Target, the ribosomal subunit interface protein from Colwellia: MMVTTTFRHKTQDYQLKSYVNKIVENLTFYTDLINCIQVTFETDSCRKGNAKYGCHISIHLLGKKNIDIKVISNYARDAFDLAFNQLSNRLKNSVRHKKIADHS

Starting antibody Fv: VH: EVKLQESGAELVKPGASVKLSCKASGYDVTNFLMDWVKQRPGQGLEWIGNILPEDSETNYNEKFKNKATLTVDTSSSTAYMQLSSLTSDDSAVYYCARSLFFFAVTGSRLIDFWGQGTSVTVSS VL: DIVMTQSQKFMSTSVGDRVSITCKASQNIKDALSWYQQKPGKSPKPLIYWASYRATGVPDRFTGSRSGTDFTLTISNVQSEDLADYFCEQFYSLPATFGAGTKLELK

Here is the predicted structure of the unmutated complex.
């Protein structure tokens, strides 16, 4: 499983990158299903006085279509947390079906 | 923005049942676990269980498996907990709470919003 | 069940002080520990998760650390609004379990 974190059009946030890497470590329970994960952060430049943050998680699954999740929030880590929560729920369903059929 | 509005205080008799509600707003409830937590003065916090509204899958603390029943109505964005066969030990404040869940059930979650709590008093 | 032990039930402090609140796990839980703050008559609020990461909006004076199964919440430059109950929670395995709490009071 390969993980990349990108900060689009802005200075890297090393604390946020470290946080993302720490949280993504929890996907090791599902590593058989995941080819790679791409996490992209961006700032919504259209909003004055209240910068909003976008987080896009793109996950490439073995034998399945890719999953793309994008969330916007007032804080970049919140955007990531919400996006990762949606990803986890989709992965839970994929793993549960496989475990019943193959690995129970 | 995110809000969990719990039902009002309950005064009930021993042996009765009570059904507590937790109405969620400001987010799509289907994608987040709803946790329930019991708090008694001097005895701290106890995790009761959780439910995922998407598929109504539940996880219970074994201590509460025969005491609490968790349900959810996604059309009204409302989670419910029924407490049965009430005793004085069930007198507590009960919280609903939203959790960020990274791996379904175990290993990684964070409670990021709590309801205001519902006080249940069982009078003998 | 994993037992979370907060051995200090009460702690007295003064504004501007540095305090450390401890929590010990009965087994290895890696970094799967959260800290919550609860003010009188209020519901809990998250402070720290994954042992050391501040929740959104939590001031820099709150820090979390881990040494093996020993976890510490440190409050530097204590403010009057920091007077509350503090408790830890493990989420490494079910059932999730909480420490009994530590009440921070003014001298």
């Amino acid at each position: 499983m390969m993980v990349t974190t990108t900060f689009r059009h802005k200075t890297q946030d090393y604390q946020l990158k470290s946080y993302v890497n720490k949280i993504v470590e929890n996907l090791t329970f599902y590593t058989d299903l995941i080819n790679c994960i791409q996490v992209t952060f961006e700032t919504d430049s259209c909003r004055k006085g209240n910068a909003k943050y976008g987080c896009h998680i793109s996950i490439h699954l073995l034998g399945k279509k890719n999953i793309d999740i994008k969330v916007i929030s007032n804080y970049a880590r919140d955007a990531f947390d919400l996006a990762f929560n949606q990803l986890s729920n989709r992965l839970k369903n994929s793993v549960r079906h496989k475990k019943i059929a193959d690995h129970s | 923005e995110v809000k969990l509005q719990e039902s009002g205080a309950e005064l009930v008799k021993p042996g009765a049942s009570v059904k507590l509600s937790c109405k969620a707003s400001g987010y799509d409830v289907t994608n987040f676990l709803m946790d329930w937590v019991k708090q008694r003065p001097g005895q701290g916090l106890e995790w009761i269980g959780n439910i995922l509204p998407e598929d109504s899958e539940t996880n219970y603390n074994e201590k509460f498996k025969n005491k609490a029943t968790l349900t959810v109505d996604t059309s009204s964005s409302t989670a419910y907990m029924q407490l049965s066969s009430l005793t004085s030990d069930d007198s507590a404040v009960y919280y609903c709470a939203r959790s960020l869940f990274f791996f379904a059930v175990t290993g990684s979650r964070l409670i990021d919003f709590w309801g205001q709590g519902t006080s249940v008093t069982v009078s003998s | 069940d994993i037992v979370m032990t907060q051995s200090q039930k009460f702690m007295s402090t003064s504004v501007g002080d540095r305090v450390s609140i401890t929590c010990k796990a009965s087994q290895n839980i890696k970094d799967a520990l959260s800290w919550y703050q609860q003010k009188p008559g209020k519901s809990p609020k998250p402070l720290i998760y994954w042992a050391s990461y501040r929740a959104t909006g939590v001031p820099d004076r709150f820090t979390g650390s881990r040494s093996g199964t020993d976890f510490t919440l440190t409050i530097s430059n204590v403010q009057s609004e920091d007077l509350a109950d503090y408790f830890c929670e493990q989420f490494y395995s079910l059932p999730a379990t909480f420490g009994a709490g530590t009440k921070l009071e003014l001298k």

The site was a largely helical surface, with Y19 through Y30 on one side and Y75 through N93 on the other. CDR-H3 reached across both stretches, CDR-H1 and CDR-H2 lay along L82 to R96, and the light chain covered the end around Y19 and R77. Antibody residues carry H: or L:, target residues have no prefix, and numbering is sequential along each chain. All structures were computer models, and the effects on binding were predicted from them rather than measured.

## Round 1: CDR-L2 aromatics

L:W50F shrank the ring lying against K22, I23 and N26, while L:Y53S removed the one against Y19 and K22. There was reason to expect much weaker binding. The variant could not be placed reliably on the target; lost aromatic surface was a plausible cause, though neither mutation could be singled out.

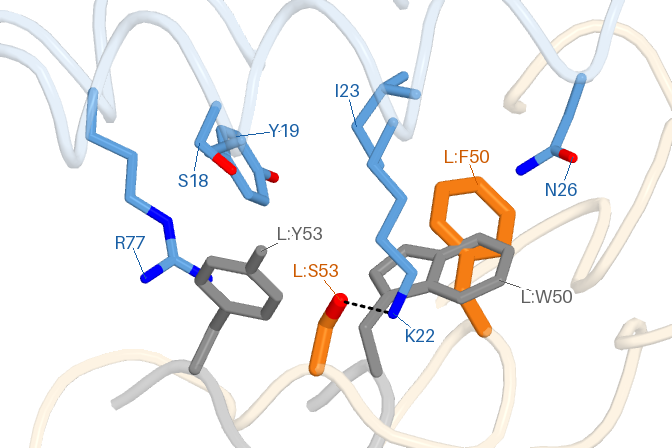
L:W50F and L:Y53S near Y19, K22, I23 and N26, with old side chains gray, new ones orange and target residues blue. The close-ups each come from a single predicted structure, whose polar contacts are dashed; some don't hold up in repeat predictions, and the text doesn't count them.

## Round 2: L:Y53N

L:Y53N changed only the tyrosine resting on Y19 and K22. Introduced into the parent sequence, it produced a large predicted loss in binding. Again no dependable pose emerged, suggesting that a small polar side chain could not stand in for the ring.

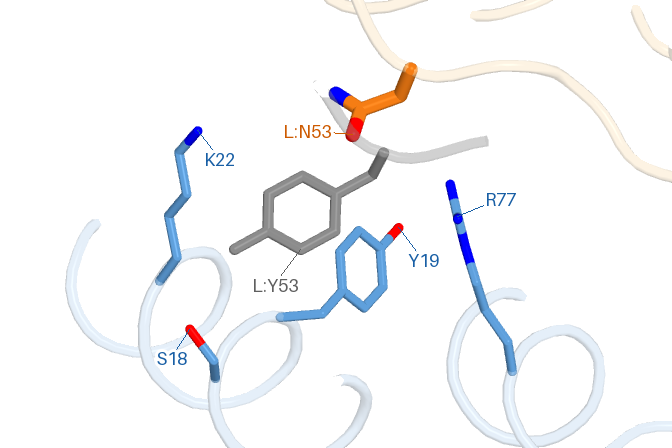
L:Y53N beside S18, Y19, K22 and R77.

## Round 3: H:F32D

H:F32D put a carboxylate where phenylalanine had covered L82 and N85. As a result, much of the predicted affinity was lost. The binding mode became uncertain, perhaps because a charge is costly to bury beside a leucine.

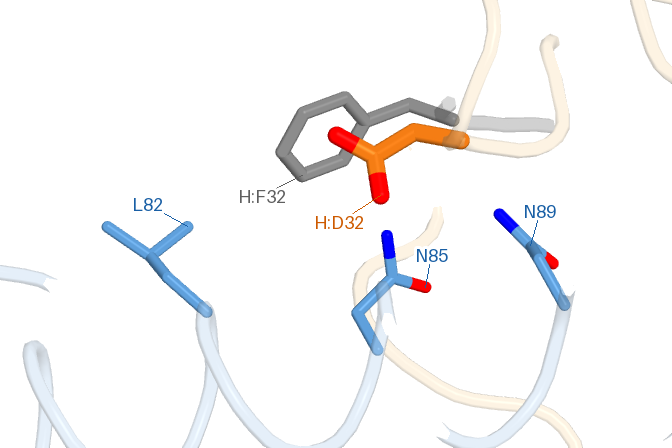
H:F32D laid onto the earlier design's pose, near L82, N85 and N89.

## Round 4: H:D55L

H:D55L replaced an aspartate that formed a salt bridge with K92. The modeled complex suggested looser binding than with the parent sequence. Leucine leaned against N93 instead, which apparently did not repay the lost charge pairing.

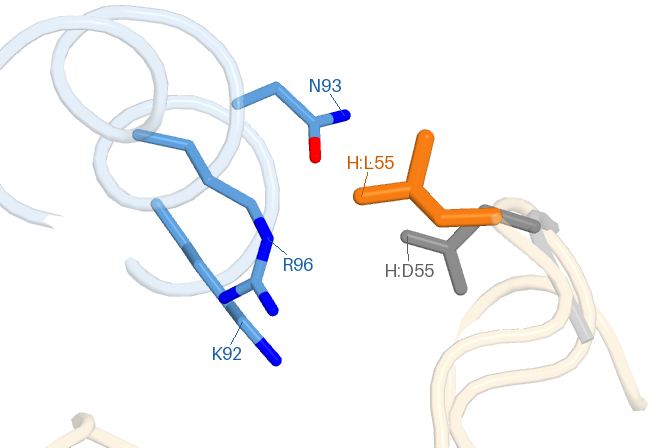
H:D55L with K92, N93 and R96.

## Round 5: CDR-H3 phenylalanines

H:F102I and H:F103I were made together. The first ring had touched I23 and F84, with its backbone hydrogen-bonded to S88; the second had met N26, L27 and Y30. In the model, this variant looked like a far worse binder. It had no trustworthy pose, and I suspect the shorter, branched side chains could not fill the space between the helices.

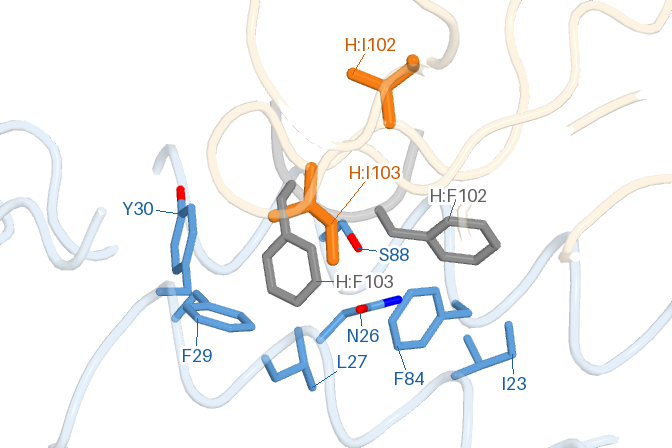
H:F102I and H:F103I among I23, N26, L27, Y30, F84 and S88.

## Round 6: L:A55F

L:A55F enlarged an alanine that only grazed R77. The predicted effect on binding was favorable, and the variant became the parent sequence. The phenylalanine itself made no persistent target contact. Elsewhere, H:E54 and H:F101 engaged N89 in place of H:N31, and L:Y49 settled against D81, while L:W50 lost its packing with N26 and L:T56 with D78. The benefit was probably indirect, through repositioned loops.

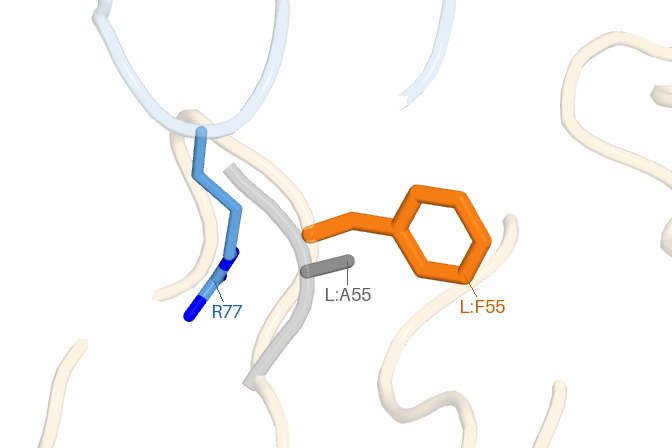
L:A55F near R77.

## Round 7: H:L52D

H:L52D altered a leucine in marginal contact with N89 and K92. The calculation gave reason to expect weaker binding. Aspartate did form a salt bridge with K92, but H:F32 came away from N85. With H:E54, H:D55 and H:E57 nearby, another acid may have cost more in repulsion and desolvation than it returned.

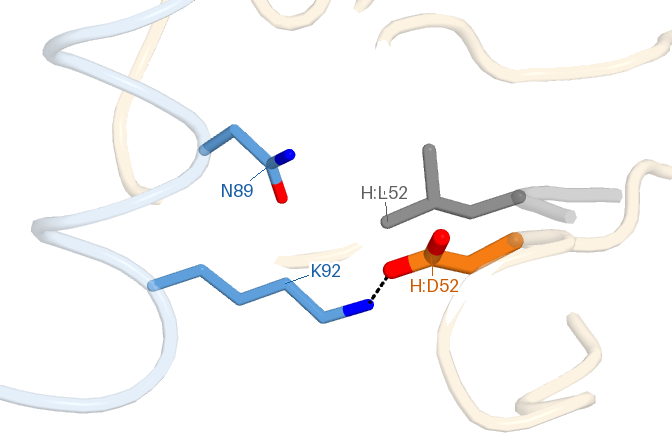
H:L52D beside N89 and K92.

## Round 8: H:L100F

H:L100F swapped the leucine lying against N85 for a ring. Placed in the parent sequence, it produced a loss in computed binding. Phenylalanine reached both D81 and N85, but H:F102 lost D81 and H:F32 lost N85, so the added bulk seemed to displace its neighbors.

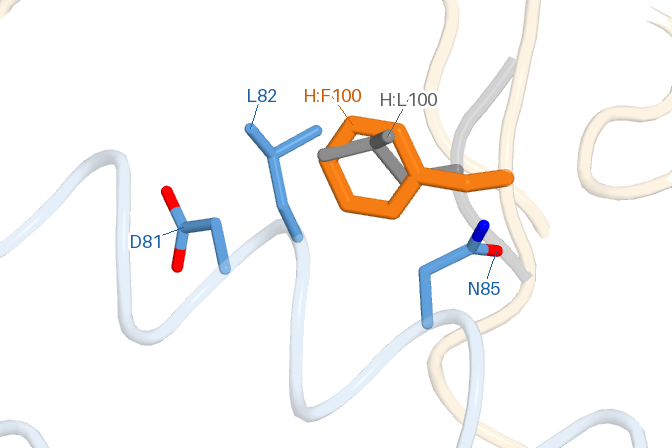
H:L100F with D81, L82 and N85.

## Round 9: H:F102G and L:F55L

H:F102G deleted the ring contacting I23, D81 and F84, and L:F55L changed a residue with no lasting target contact. With the pair, predicted affinity fell. Glycine held no stable contact, leucine just brushed R77, and the pose shifted, with H:F101 moving from S88 and N89 to D81 and F84. That looked like incomplete compensation for a vacated hydrophobic site, although L:F55L may have contributed.

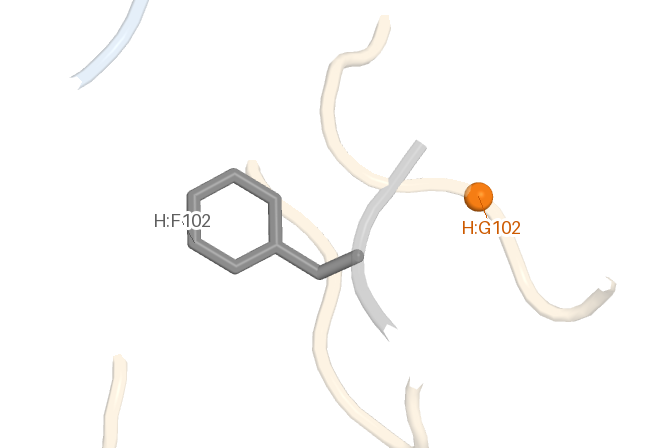
H:F102G, with the old binder laid onto the new pose and no target residue close enough to draw.

## Round 10: L:F55Y

L:F55Y added a hydroxyl to the ring that made no sustained contact with the target. The modeled complex suggested that this loosened binding. Tyrosine also stayed off the target; L:Y49 gained a hydrogen bond to Y19, while H:F101 lost its packing against S88 and N89. This again hinted at an indirect role, though the contacts did not reveal how the hydroxyl acted.

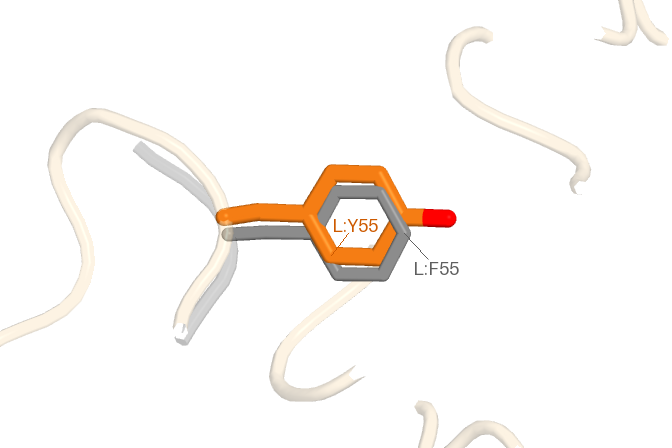
L:F55Y, with no target residue within drawing range.

## Round 11: H:F103W

H:F103W enlarged a ring that by now only skimmed N26 and S88. The variant looked, by prediction, about as good a binder as the parent sequence, which was retained. Tryptophan spread over Y30, L91, K92 and V95. There was evidently room for it, but the contacts did not explain why it brought no benefit.

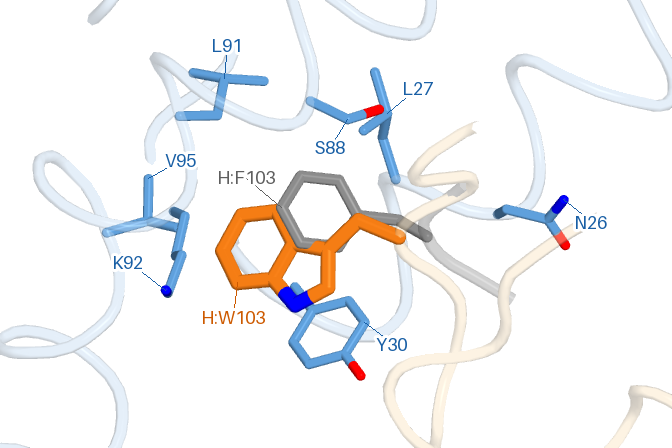
H:F103W among N26, Y30, S88, L91, K92 and V95.

## Round 12: H:S99A and H:T106V

H:S99A and H:T106V each removed a CDR-H3 hydroxyl; the serine had lightly touched N85, and the threonine had no consistent target partner. Their joint effect on predicted binding was favorable, and both entered the parent sequence. Their own contacts were unchanged, but H:F102 gained N85, and backbone hydrogen bonds formed from H:F103 to S88 and H:N31 to N89. H:E54 released N89, and L:Y49 lost its packing with Y19 and D81. One or both mutations may have favored a better-fitting loop shape.

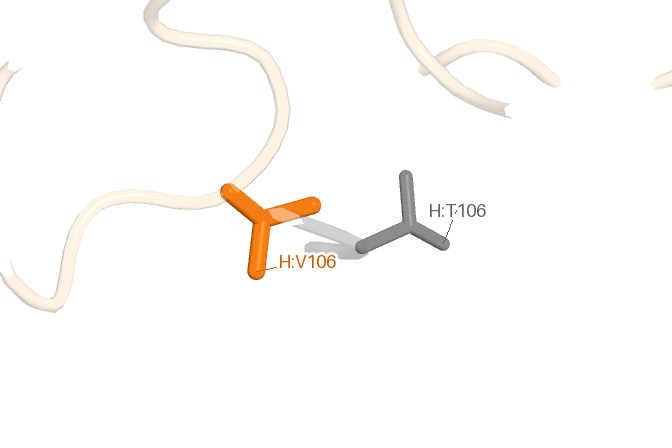
H:T106V, with the old binder laid onto the new pose and no target residue near enough to show.

## Round 13: H:L52D and H:F101L

H:L52D, at a leucine now resting against K92, was combined with H:F101L, at a ring lying along S88, N89 and K92. Much weaker binding was expected. Aspartate paired with K92, and the new leucine kept the ring's partners and the backbone hydrogen bonds to N85 and S88. However, the pose shifted, taking H:F103 off S88 and H:F102 off N85. New salt bridges from H:D55 and H:E57 to R96 apparently could not offset that.

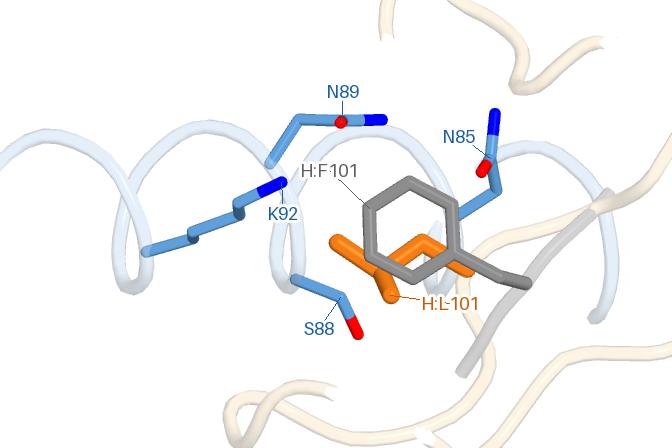
H:F101L beside N85, S88, N89 and K92.

## Round 14: H:F101Q

H:F101Q alone replaced the same ring over S88, N89 and K92 with a flexible amide. In the parent sequence it produced a predicted loss in binding. The backbone hydrogen bonds to N85 and S88 survived, but the side-chain packing disappeared, suggesting that the ring's nonpolar surface mattered even against these polar residues.

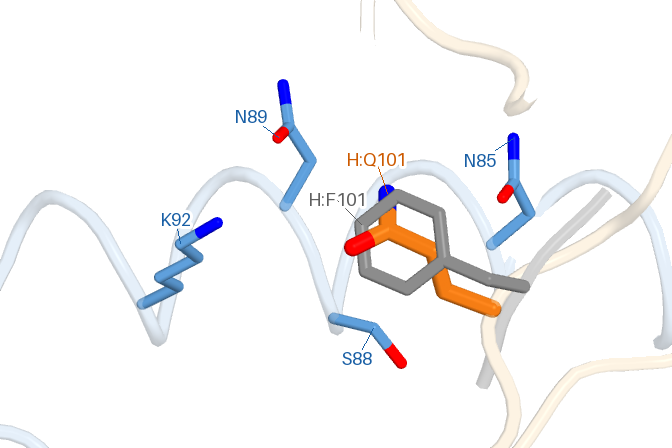
H:F101Q with N85, S88, N89 and K92.

## Round 15: H:F101L and H:S108V

H:F101L, again replacing the ring along S88, N89 and K92, came with H:S108V, at a serine without regular target contact. Computed affinity dropped as a result. Leucine kept S88 and N89 but not K92, valine grazed I100, and the pose moved, drawing H:F103 from S88 toward I23 and N26. Both variants containing H:F101L thus shifted, hinting that the ring helped seat the loop, although this mutation was never tested alone.

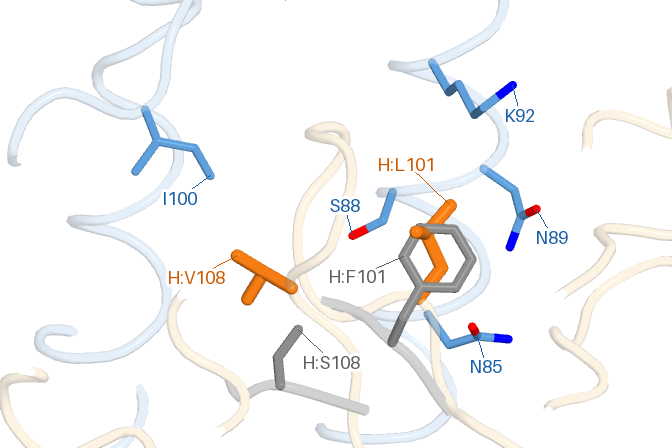
H:F101L and H:S108V with N85, S88, N89, K92 and I100.

## Round 16: CDR-H1 pair

H:N31Q lengthened a residue with backbone hydrogen bonds to N85 and N89, and H:F32Y added a hydroxyl to the ring over L82 and N85. The modeled complex pointed to much looser binding. Tyrosine kept the ring's contacts, but glutamine bonded only to N85, and packing was lost at H:L52, H:L100 and H:F102. A disturbed fit was plausible, though these changes hardly explained so large an effect.

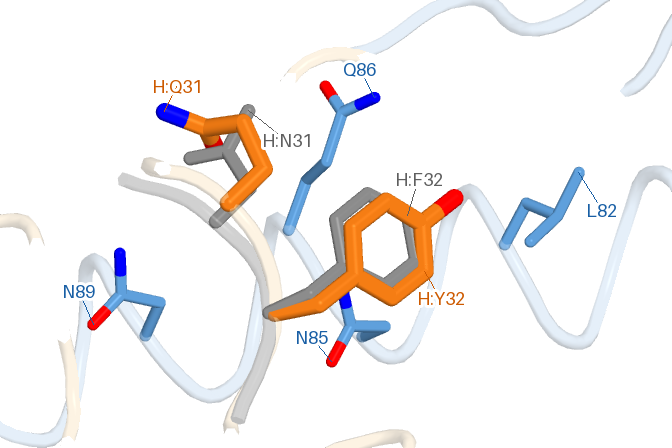
H:N31Q and H:F32Y near L82, N85, Q86 and N89.

## Round 17: H:E54D and H:F102W

H:E54D shortened the acid hydrogen-bonded to N93, and H:F102W enlarged the ring among I23, D81, F84 and N85. The modeled variant looked like a worse binder than the parent sequence. Aspartate scarcely reached N93, while tryptophan kept the same partners; H:F32 lost N85 and H:L52 lost K92. Either the shorter reach or the extra bulk could have been responsible.

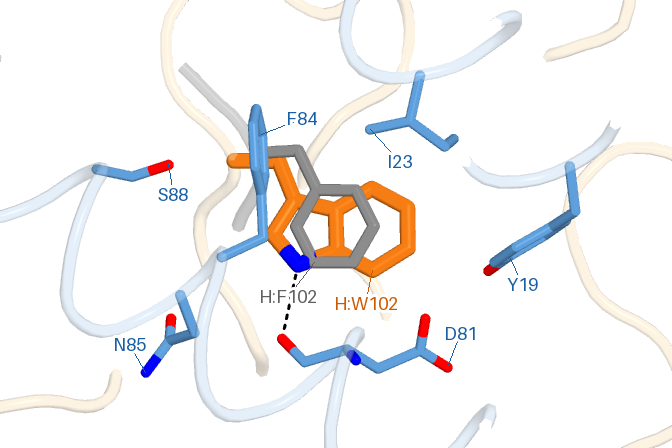
H:F102W among Y19, I23, D81, F84, N85 and S88.

## Round 18: H:A99P

H:A99P changed an alanine at the base of CDR-H3 that made only glancing contact with N85. The predicted effect on binding was strongly detrimental. No reliable complex resulted, possibly because proline's constrained backbone and missing amide hydrogen distorted the loop.

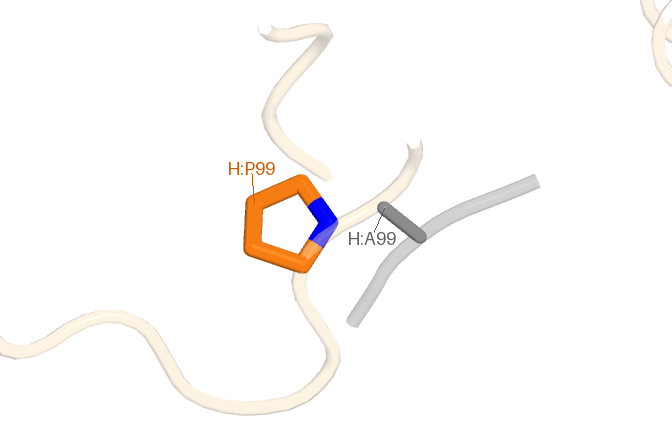
H:A99P, with no target residue close enough to appear.

## The resulting design

The best design came from round 12 and carried L:A55F, H:S99A and H:T106V. Its interface was modeled with confidence, and it was predicted to bind far better than the starting Fv.

Final sequence: VH: EVKLQESGAELVKPGASVKLSCKASGYDVTNFLMDWVKQRPGQGLEWIGNILPEDSETNYNEKFKNKATLTVDTSSSTAYMQLSSLTSDDSAVYYCARALFFFAVVGSRLIDFWGQGTSVTVSS VL: DIVMTQSQKFMSTSVGDRVSITCKASQNIKDALSWYQQKPGKSPKPLIYWASYRFTGVPDRFTGSRSGTDFTLTISNVQSEDLADYFCEQFYSLPATFGAGTKLELK

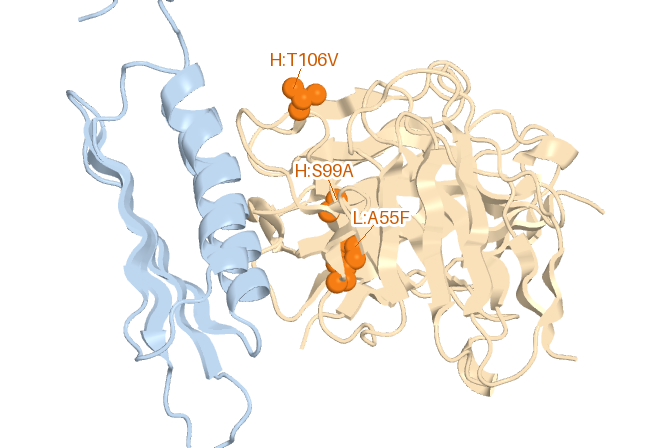
The whole final complex, with the target pale blue, the binder pale orange and side chains that differ from the start as orange spheres.

## What this target wants

The predictions favored an aromatic CDR-H3 lying across the helices: H:F101 along S88, N89 and K92, H:F102 against I23 and F84, and H:F103 toward Y30 and L91, where tryptophan was also tolerated. Backbone hydrogen bonds to N85 and S88 accompanied this packing. Around that core they favored H:N31 and H:F32 near N85, leucine at H:100, and the rings of L:W50 and L:Y53 over Y19. K92 was best met by the acids H:D55 and H:E57 alongside a nonpolar H:L52.

The predicted gains came from nonpolar residues with little or no target contact: phenylalanine at L:55, and alanine at H:99 together with valine at H:106. The models argued against trading interface rings for small or polar side chains, adding an acid at H:52, enlarging H:100, and placing tyrosine at L:55 or proline at H:99. A new salt bridge or broader contact was not enough to improve predicted binding when neighboring residues lost their fit.